# Replacements in a minibinder against MsrB

The target was peptide methionine sulfoxide reductase MsrB from Pseudomonadota.

Target sequence: MSNKISKTEAEWRAQLTPEQFAICREKGTERAFTGHYHDCHEPGIYRCVCCGKALFDSNTKFDSGSGWPSFWQPVQADNVATAEDRSFFMRRTEVVCADCGAHLGHVFDDGPKPTGLRYCINSASLRLDRTGKVDSPDGA

Starting binder sequence: DDEEEAAEVLRLAEAFIEEAERVKDALYEQGGDPGIMDLLLEVLRSYRRKLRRDPAHAREVREELEEMLRGFREYRRELAQ

This is the structural model for those sequences.
Amino acid sequence: MSNKISKTEAEWRAQLTPEQFAICREKGTERAFTGHYHDCHEPGIYRCVCCGKALFDSNTKFDSGSGWPSFWQPVQADNVATAEDRSFFMRRTEVVCADCGAHLGHVFDDGPKPTGLRYCINSASLRLDRTGKVDSPDGA
Amino acid sequence: DDEEEAAEVLRLAEAFIEEAERVKDALYEQGGDPGIMDLLLEVLRSYRRKLRRDPAHAREVREELEEMLRGFREYRRELAQ
Repeated sequence: MSNKISKTEAEWRAQLTPEQFAICREKGTERAFTGHYHDCHEPGIYRCVCCGKALFDSNTKFDSGSGWPSFWQPVQADNVATAEDRSFFMRRTEVVCADCGAHLGHVFDDGPKPTGLRYCINSASLRLDRTGKVDSPDGA
Repeated sequence: DDEEEAAEVLRLAEAFIEEAERVKDALYEQGGDPGIMDLLLEVLRSYRRKLRRDPAHAREVREELEEMLRGFREYRRELAQ
């Protein structure tokens, strides 16, 4: 069952750092090359920092040169959702966590095979769950 | 001729990127928020990458860049005032 996780603004602010809140709940963008994961190569599962949903496997992470962590596929297609964003004279596709609506970043169609997609994701929206954790429900 | 048009559009994209980088640096130095320029640069670099990979995208990309450039010029004019 796909139930959305819903919390008040105050509950999110109590849970998240100011940077995490600004990125995830206010649709901010971290500065390029400043995020924790833009040059990270450690194995694991990148989870939504807000709700813990598995979003990206490190096996799909690649060096895009963009200054943000980049993935060519989520762990499962339904774990993220997309919406068109036309603000500020640009057209781009926003990517959000499917369970809690956290703003994650954007997806572009300039990525590598096999998908041709590049999910360009704010590090502040992610927490890397490294090898040795046993809480993953499907072992993805 | 897709390759010839792609070369023209690549030059447009690169000039746009250079100008956006200058605006970003100026905003940062003035204590403004350069984050929207970081995003604009990522969108522009995405179009550049698509054209470098496949010139057949040239007309689509030109249309998008020209629309974005009009909005960017208005934004710059407001900053300069």

All structures and binding effects were predicted by computation, and none was measured.

## S46G

S46G was classified as strongly affinity-reducing in the prediction. In binder helix 2, S46 had packed against target F108 and hydrogen-bonded to target D110, whereas glycine only grazed D110. Losing these interactions, perhaps along with some helix stability, probably explained the drop. Serine was retained.

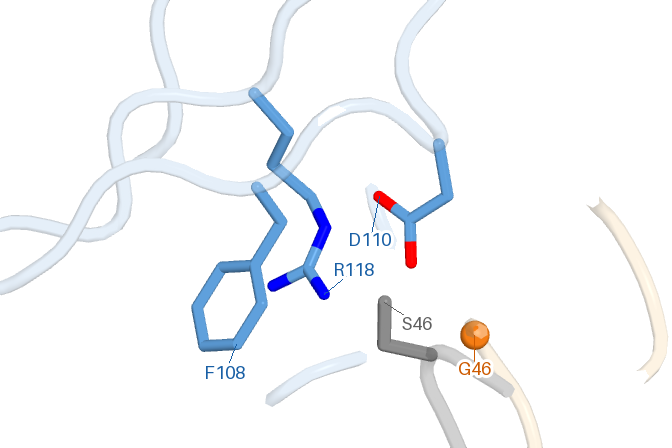
S46G near target F108, D110 and R118, with the old side chain gray, the new one orange and target residues blue. Only one of the repeated predictions is pictured each time, with dashes for its possible hydrogen bonds; the text counts only contacts that most of the models share.

## L39F

With L39F, engagement of the target was expected to be impaired. Leucine, in helix 2, had rested against target M90, R92 and H106. Phenylalanine lost the H106 contact, suggesting that a rigid ring fitted this site less well. The starting design remained the incumbent.

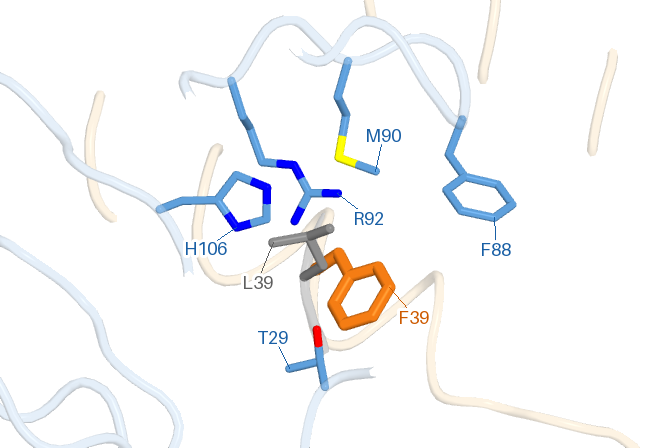
L39F with target T29, F88, M90, R92 and H106.

## G71N

The G71N variant matched the incumbent in predicted binding. Glycine, in helix 3, had scarcely reached target F89, while asparagine packed against it. The added contact brought no evident benefit, and the replacement was not kept.

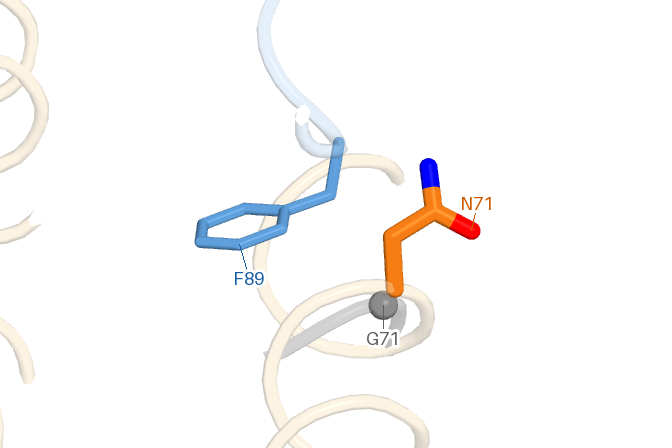
G71N beside target F89.

## L39E

L39E was predicted to be affinity-enhancing. Glutamate gave up leucine's contact with target H106 but still packed against M90, and it formed a hydrogen bond to target T29 and a salt bridge with R92. Binder V43 also gained packing against target M90 and R92. The carboxylate apparently satisfied polar neighbours that leucine could only cover. This variant became the incumbent.

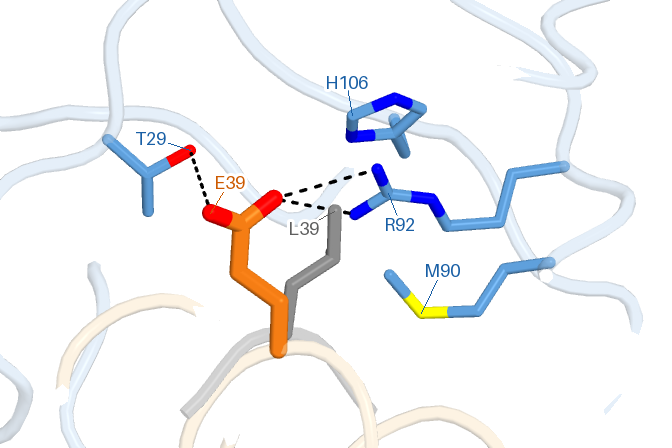
L39E with target T29, M90, R92 and H106.

## Y47W

On taking Y47W, the binder was expected to preserve its engagement. Tyrosine, in helix 2, had only brushed target R91, and tryptophan made no persistent target contact. The position appeared peripheral, and tyrosine stayed.

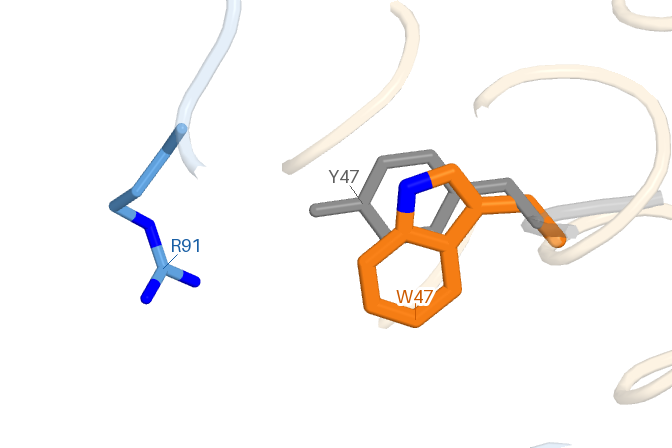
Y47W near target R91.

## L40F

L40F stood level with the incumbent in the prediction. This helix 2 residue exchanged target F89 for F88 while staying against M90. Binder D38 gained a hydrogen bond to the backbone of target A32, but binder E67, M68 and F72 lost contacts with target R86, M90 and F89, respectively. Gains and losses may have cancelled, and leucine was kept.

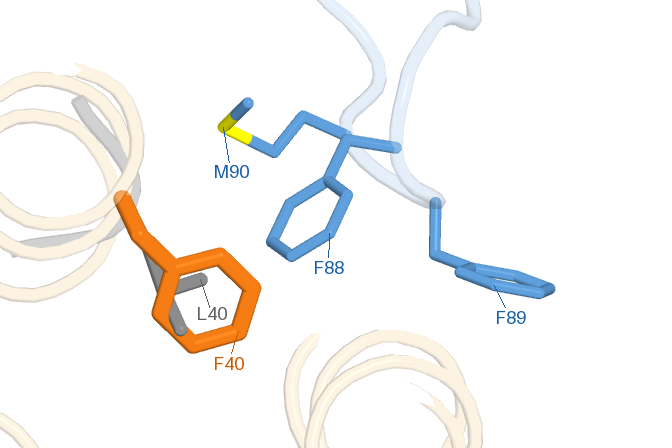
L40F with target F88, F89 and M90.

## S46D

The computed classification of S46D was strongly affinity-reducing. Aspartate still packed against target F108, but serine's hydrogen bond to D110 gave way to a negative charge close to target D109 and D110. Repulsion probably compounded the loss of that bond, which glycine had also lacked. The variant was discarded.

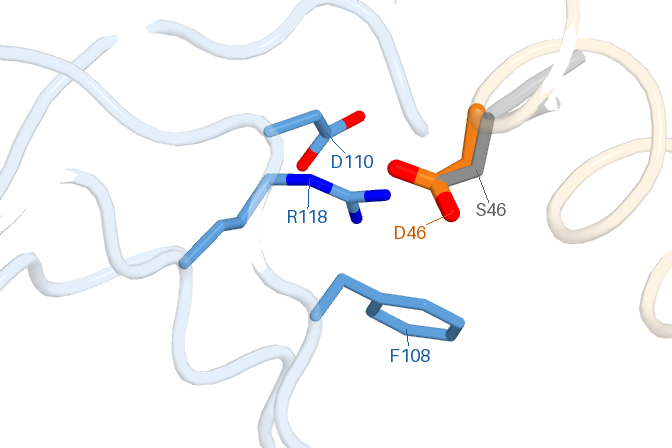
S46D with target F108, D110 and R118.

## E42M

Introducing E42M was predicted to impair engagement. In helix 2, glutamate had packed against target W68 and F108 and formed a salt bridge with R118. Methionine kept the aromatic contacts and added target C120, but this packing apparently could not compensate for the missing charge pair. E42 remained.

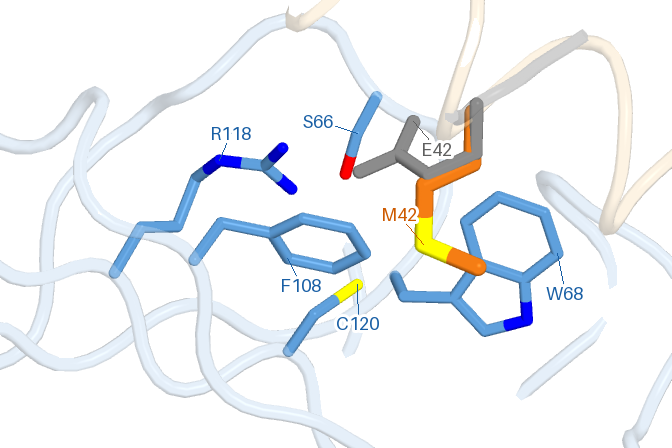
E42M with target S66, W68, F108, R118 and C120.

## E39Y

E39Y underperformed the incumbent in modelled binding. Tyrosine still lay against target T29 and M90, but lacked glutamate's hydrogen bond to T29 and salt bridge with R92. Filling the site therefore seemed insufficient, and glutamate was retained.

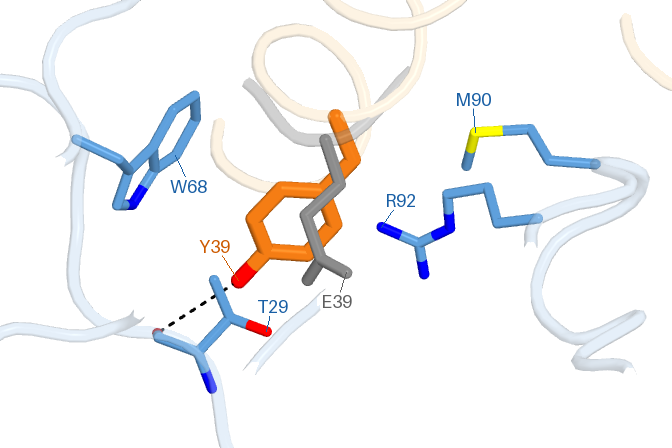
E39Y with target T29, W68, M90 and R92.

## Y28E

Y28E was classified as affinity-enhancing by the computation. In helix 1, a hydrogen bond from tyrosine to target R31 became a salt bridge, a plausible source of the gain. Binder D38 acquired a hydrogen bond to the backbone of target A32, and binder E42 reached target C120. Although binder K24 now placed a like charge near R31, the variant became the incumbent.

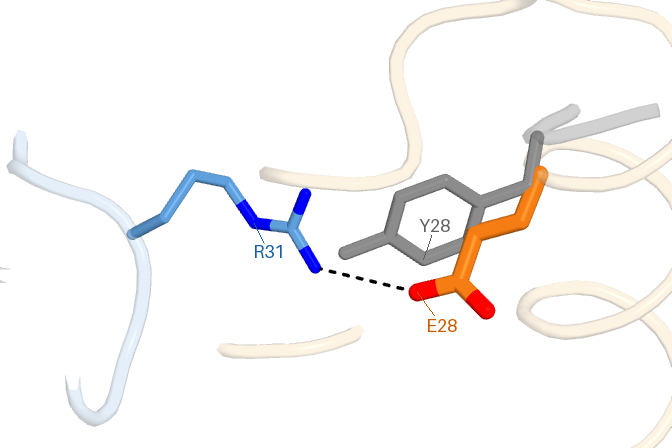
Y28E beside target R31.

## G35A

With G35A, the binder was expected to engage less well. Glycine, in helix 2, had lightly touched target R31, and alanine made no lasting target contact. The contacts did not explain the decline. Glycine stayed.

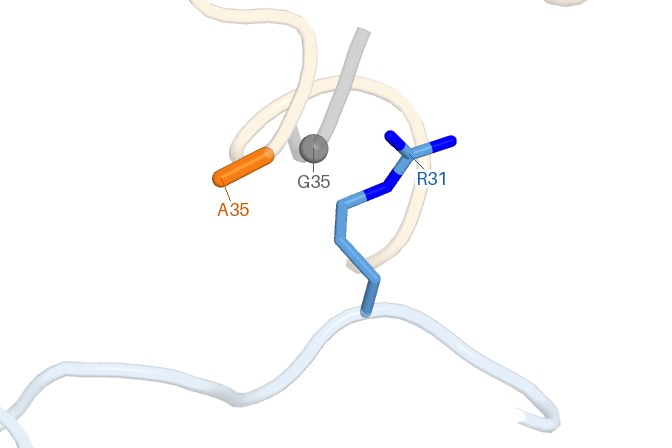
G35A near target R31.

## D38E

D38E outperformed the incumbent in predicted binding. In helix 2, glutamate preserved aspartate's salt bridge with target R31, hydrogen bond to the A32 backbone and contact with W68, while adding packing against R31 and A32. The extra methylene probably allowed a closer fit at the same charge. Binder E67 also paired with target R91, and the like-charge approach of binder K24 to target R31 disappeared. The replacement was carried forward.

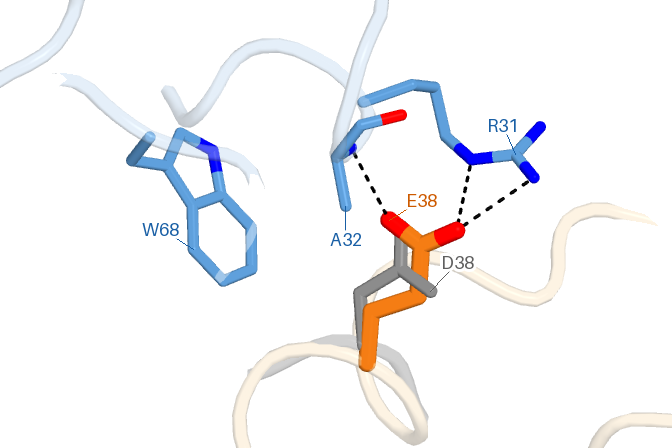
D38E with target R31, A32 and W68.

## K50Q

K50Q was predicted to be affinity-neutral. Lysine, in helix 2, had formed a salt bridge with target D109, whereas glutamine simply packed against D109 and D110. Binder E67 also lost its bridge to target R91. Neither charge pair appeared essential, but the incumbent was unchanged.

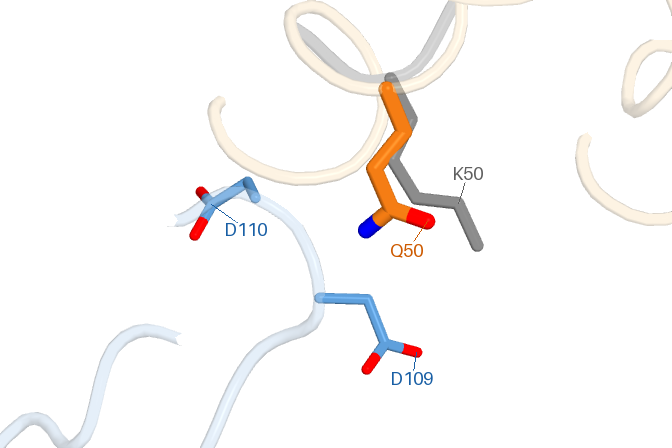
K50Q with target D109 and D110.

## H57K

Engagement was expected to be preserved with H57K. Neither histidine nor lysine at this helix 3 position made sustained contact with the target, consistent with the lack of effect. The replacement was not adopted.

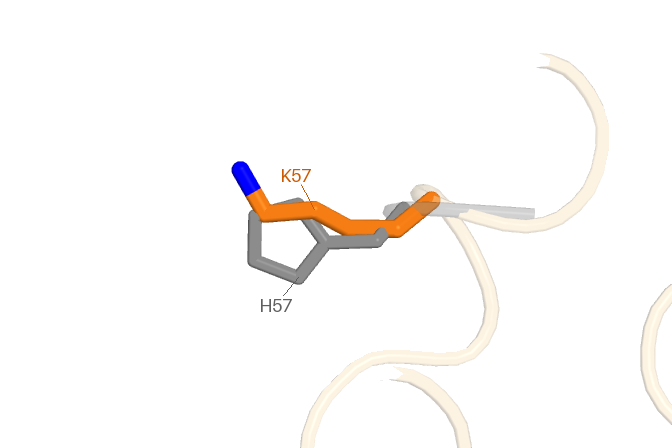
H57K, with no target residue close enough to be drawn.

## G35A

Tested on the incumbent that now carried E38, G35A fell short in modelled binding. This time both glycine and alanine grazed target R31, so the contacts again offered no explanation. Limited room or a backbone preference for glycine remained possibilities, and G35 was retained.

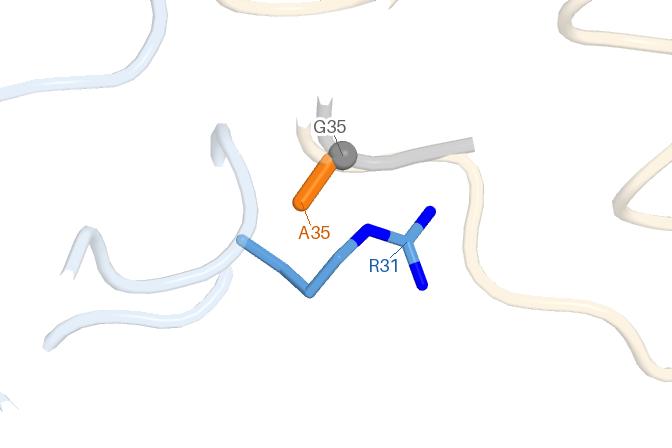
G35A beside target R31.

## E67Q

The prediction classed E67Q as affinity-neutral. Glutamate, in helix 3, had formed salt bridges with target R86 and R91, while glutamine had no stable target contact. Binder M68 also lost its packing against target M90. These interactions seemed to contribute little, possibly because solvent exposure weakened the charge pairs. E67 stayed.

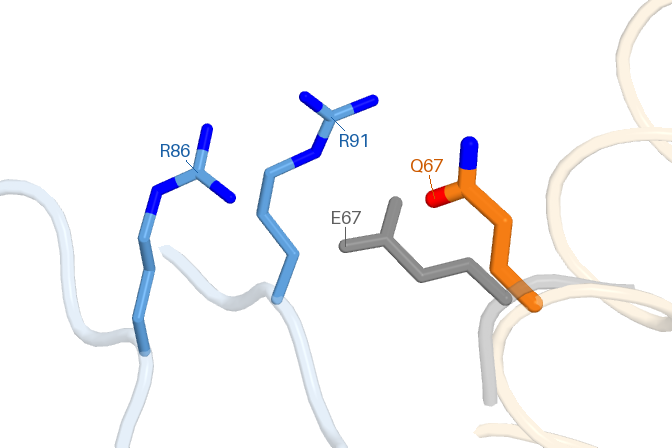
E67Q with target R86 and R91.

## K50R

A binder carrying K50R was expected to maintain its engagement. Arginine packed against target D109 without reproducing lysine's salt bridge, and binder E67 lost its pairing with target R91. As with glutamine, the result suggested a tolerant position. Lysine was kept.

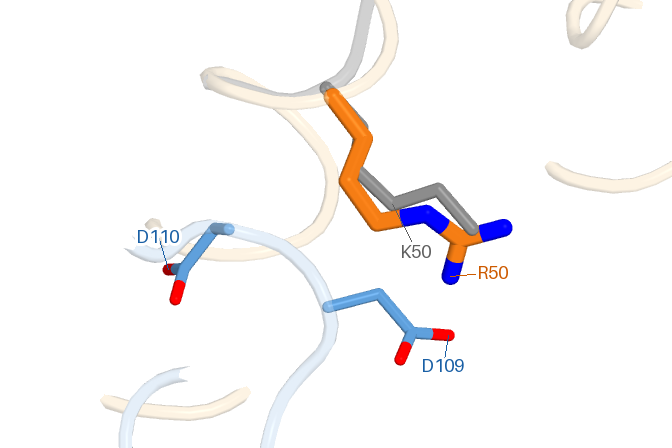
K50R with target D109 and D110.

## E42L

E42L ranked below the incumbent in predicted binding. Leucine retained packing against target W68 and F108 but lost the C120 contact and the R118 salt bridge, and binder E38 lost contact with target W68. Methionine had reached C120 and still fared worse, so the missing carboxylate was the likelier common cause. Glutamate remained.

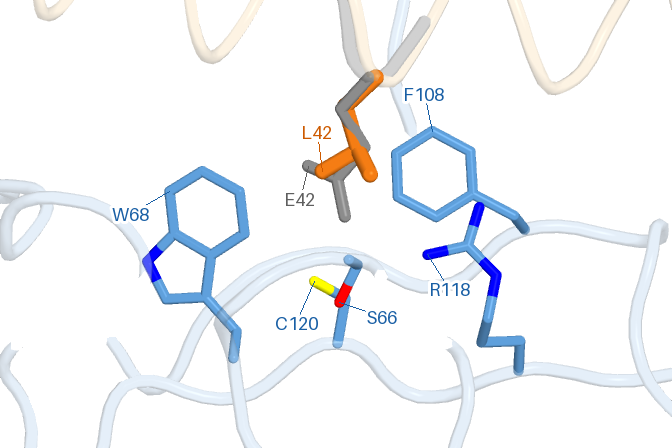
E42L with target S66, W68, F108, R118 and C120.

## E39F

E39F was computed to be strongly affinity-reducing. Phenylalanine packed against target T29, F88 and M90 but could form neither the T29 hydrogen bond nor the R92 salt bridge. Binder E38 lost packing against target A32, and binder E67 lost its bridge to target R91. Together with the leucine and tyrosine results, this pointed to a preference for negative charge over bulk. The variant was not kept.

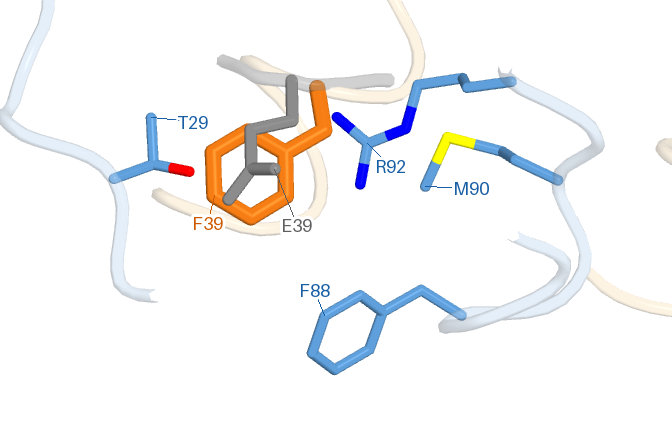
E39F with target T29, F88, M90 and R92.

## Final design: Y28E+D38E+L39E

The best design carried Y28E+D38E+L39E. Its predicted binding was far better than that of the starting design, and its interface was modelled with confidence.

Final binder sequence: DDEEEAAEVLRLAEAFIEEAERVKDALEEQGGDPGIMEELLEVLRSYRRKLRRDPAHAREVREELEEMLRGFREYRRELAQ

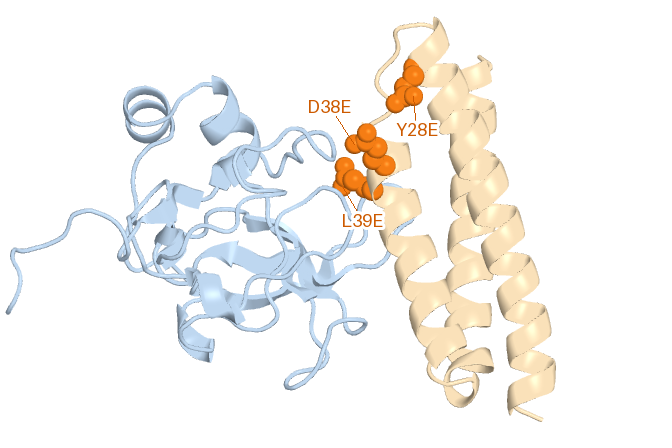
The final complex, with the target pale blue, the binder pale orange and the side chains that differ from the start as orange spheres.

## What the predictions favored

The predictions favored binder carboxylates facing the target's arginines: E28 and E38 at R31, E39 at R92 and E42 at R118. Glutamate suited position 38 better than aspartate, and positions 39 and 42 better than any hydrophobic or aromatic residue tried there. Beside target F108 and D110, binder position 46 favored serine, a small, uncharged hydrogen-bond donor.

Binder I36, L40, V43, M68, F72 and Y75 covered the nonpolar surface formed by target F88, F89, M90 and F108, while binder R49 and R53 engaged target D110. Of these binder positions, only 40 was varied, so the importance of the others was inferred from contacts alone. Replacements at binder positions 40, 47, 50, 57, 67 and 71 made little predicted difference.

The changes to avoid, according to the predictions, were aromatic rings at binder position 39, hydrophobic residues at 42, glycine or aspartate at 46, and alanine in place of G35.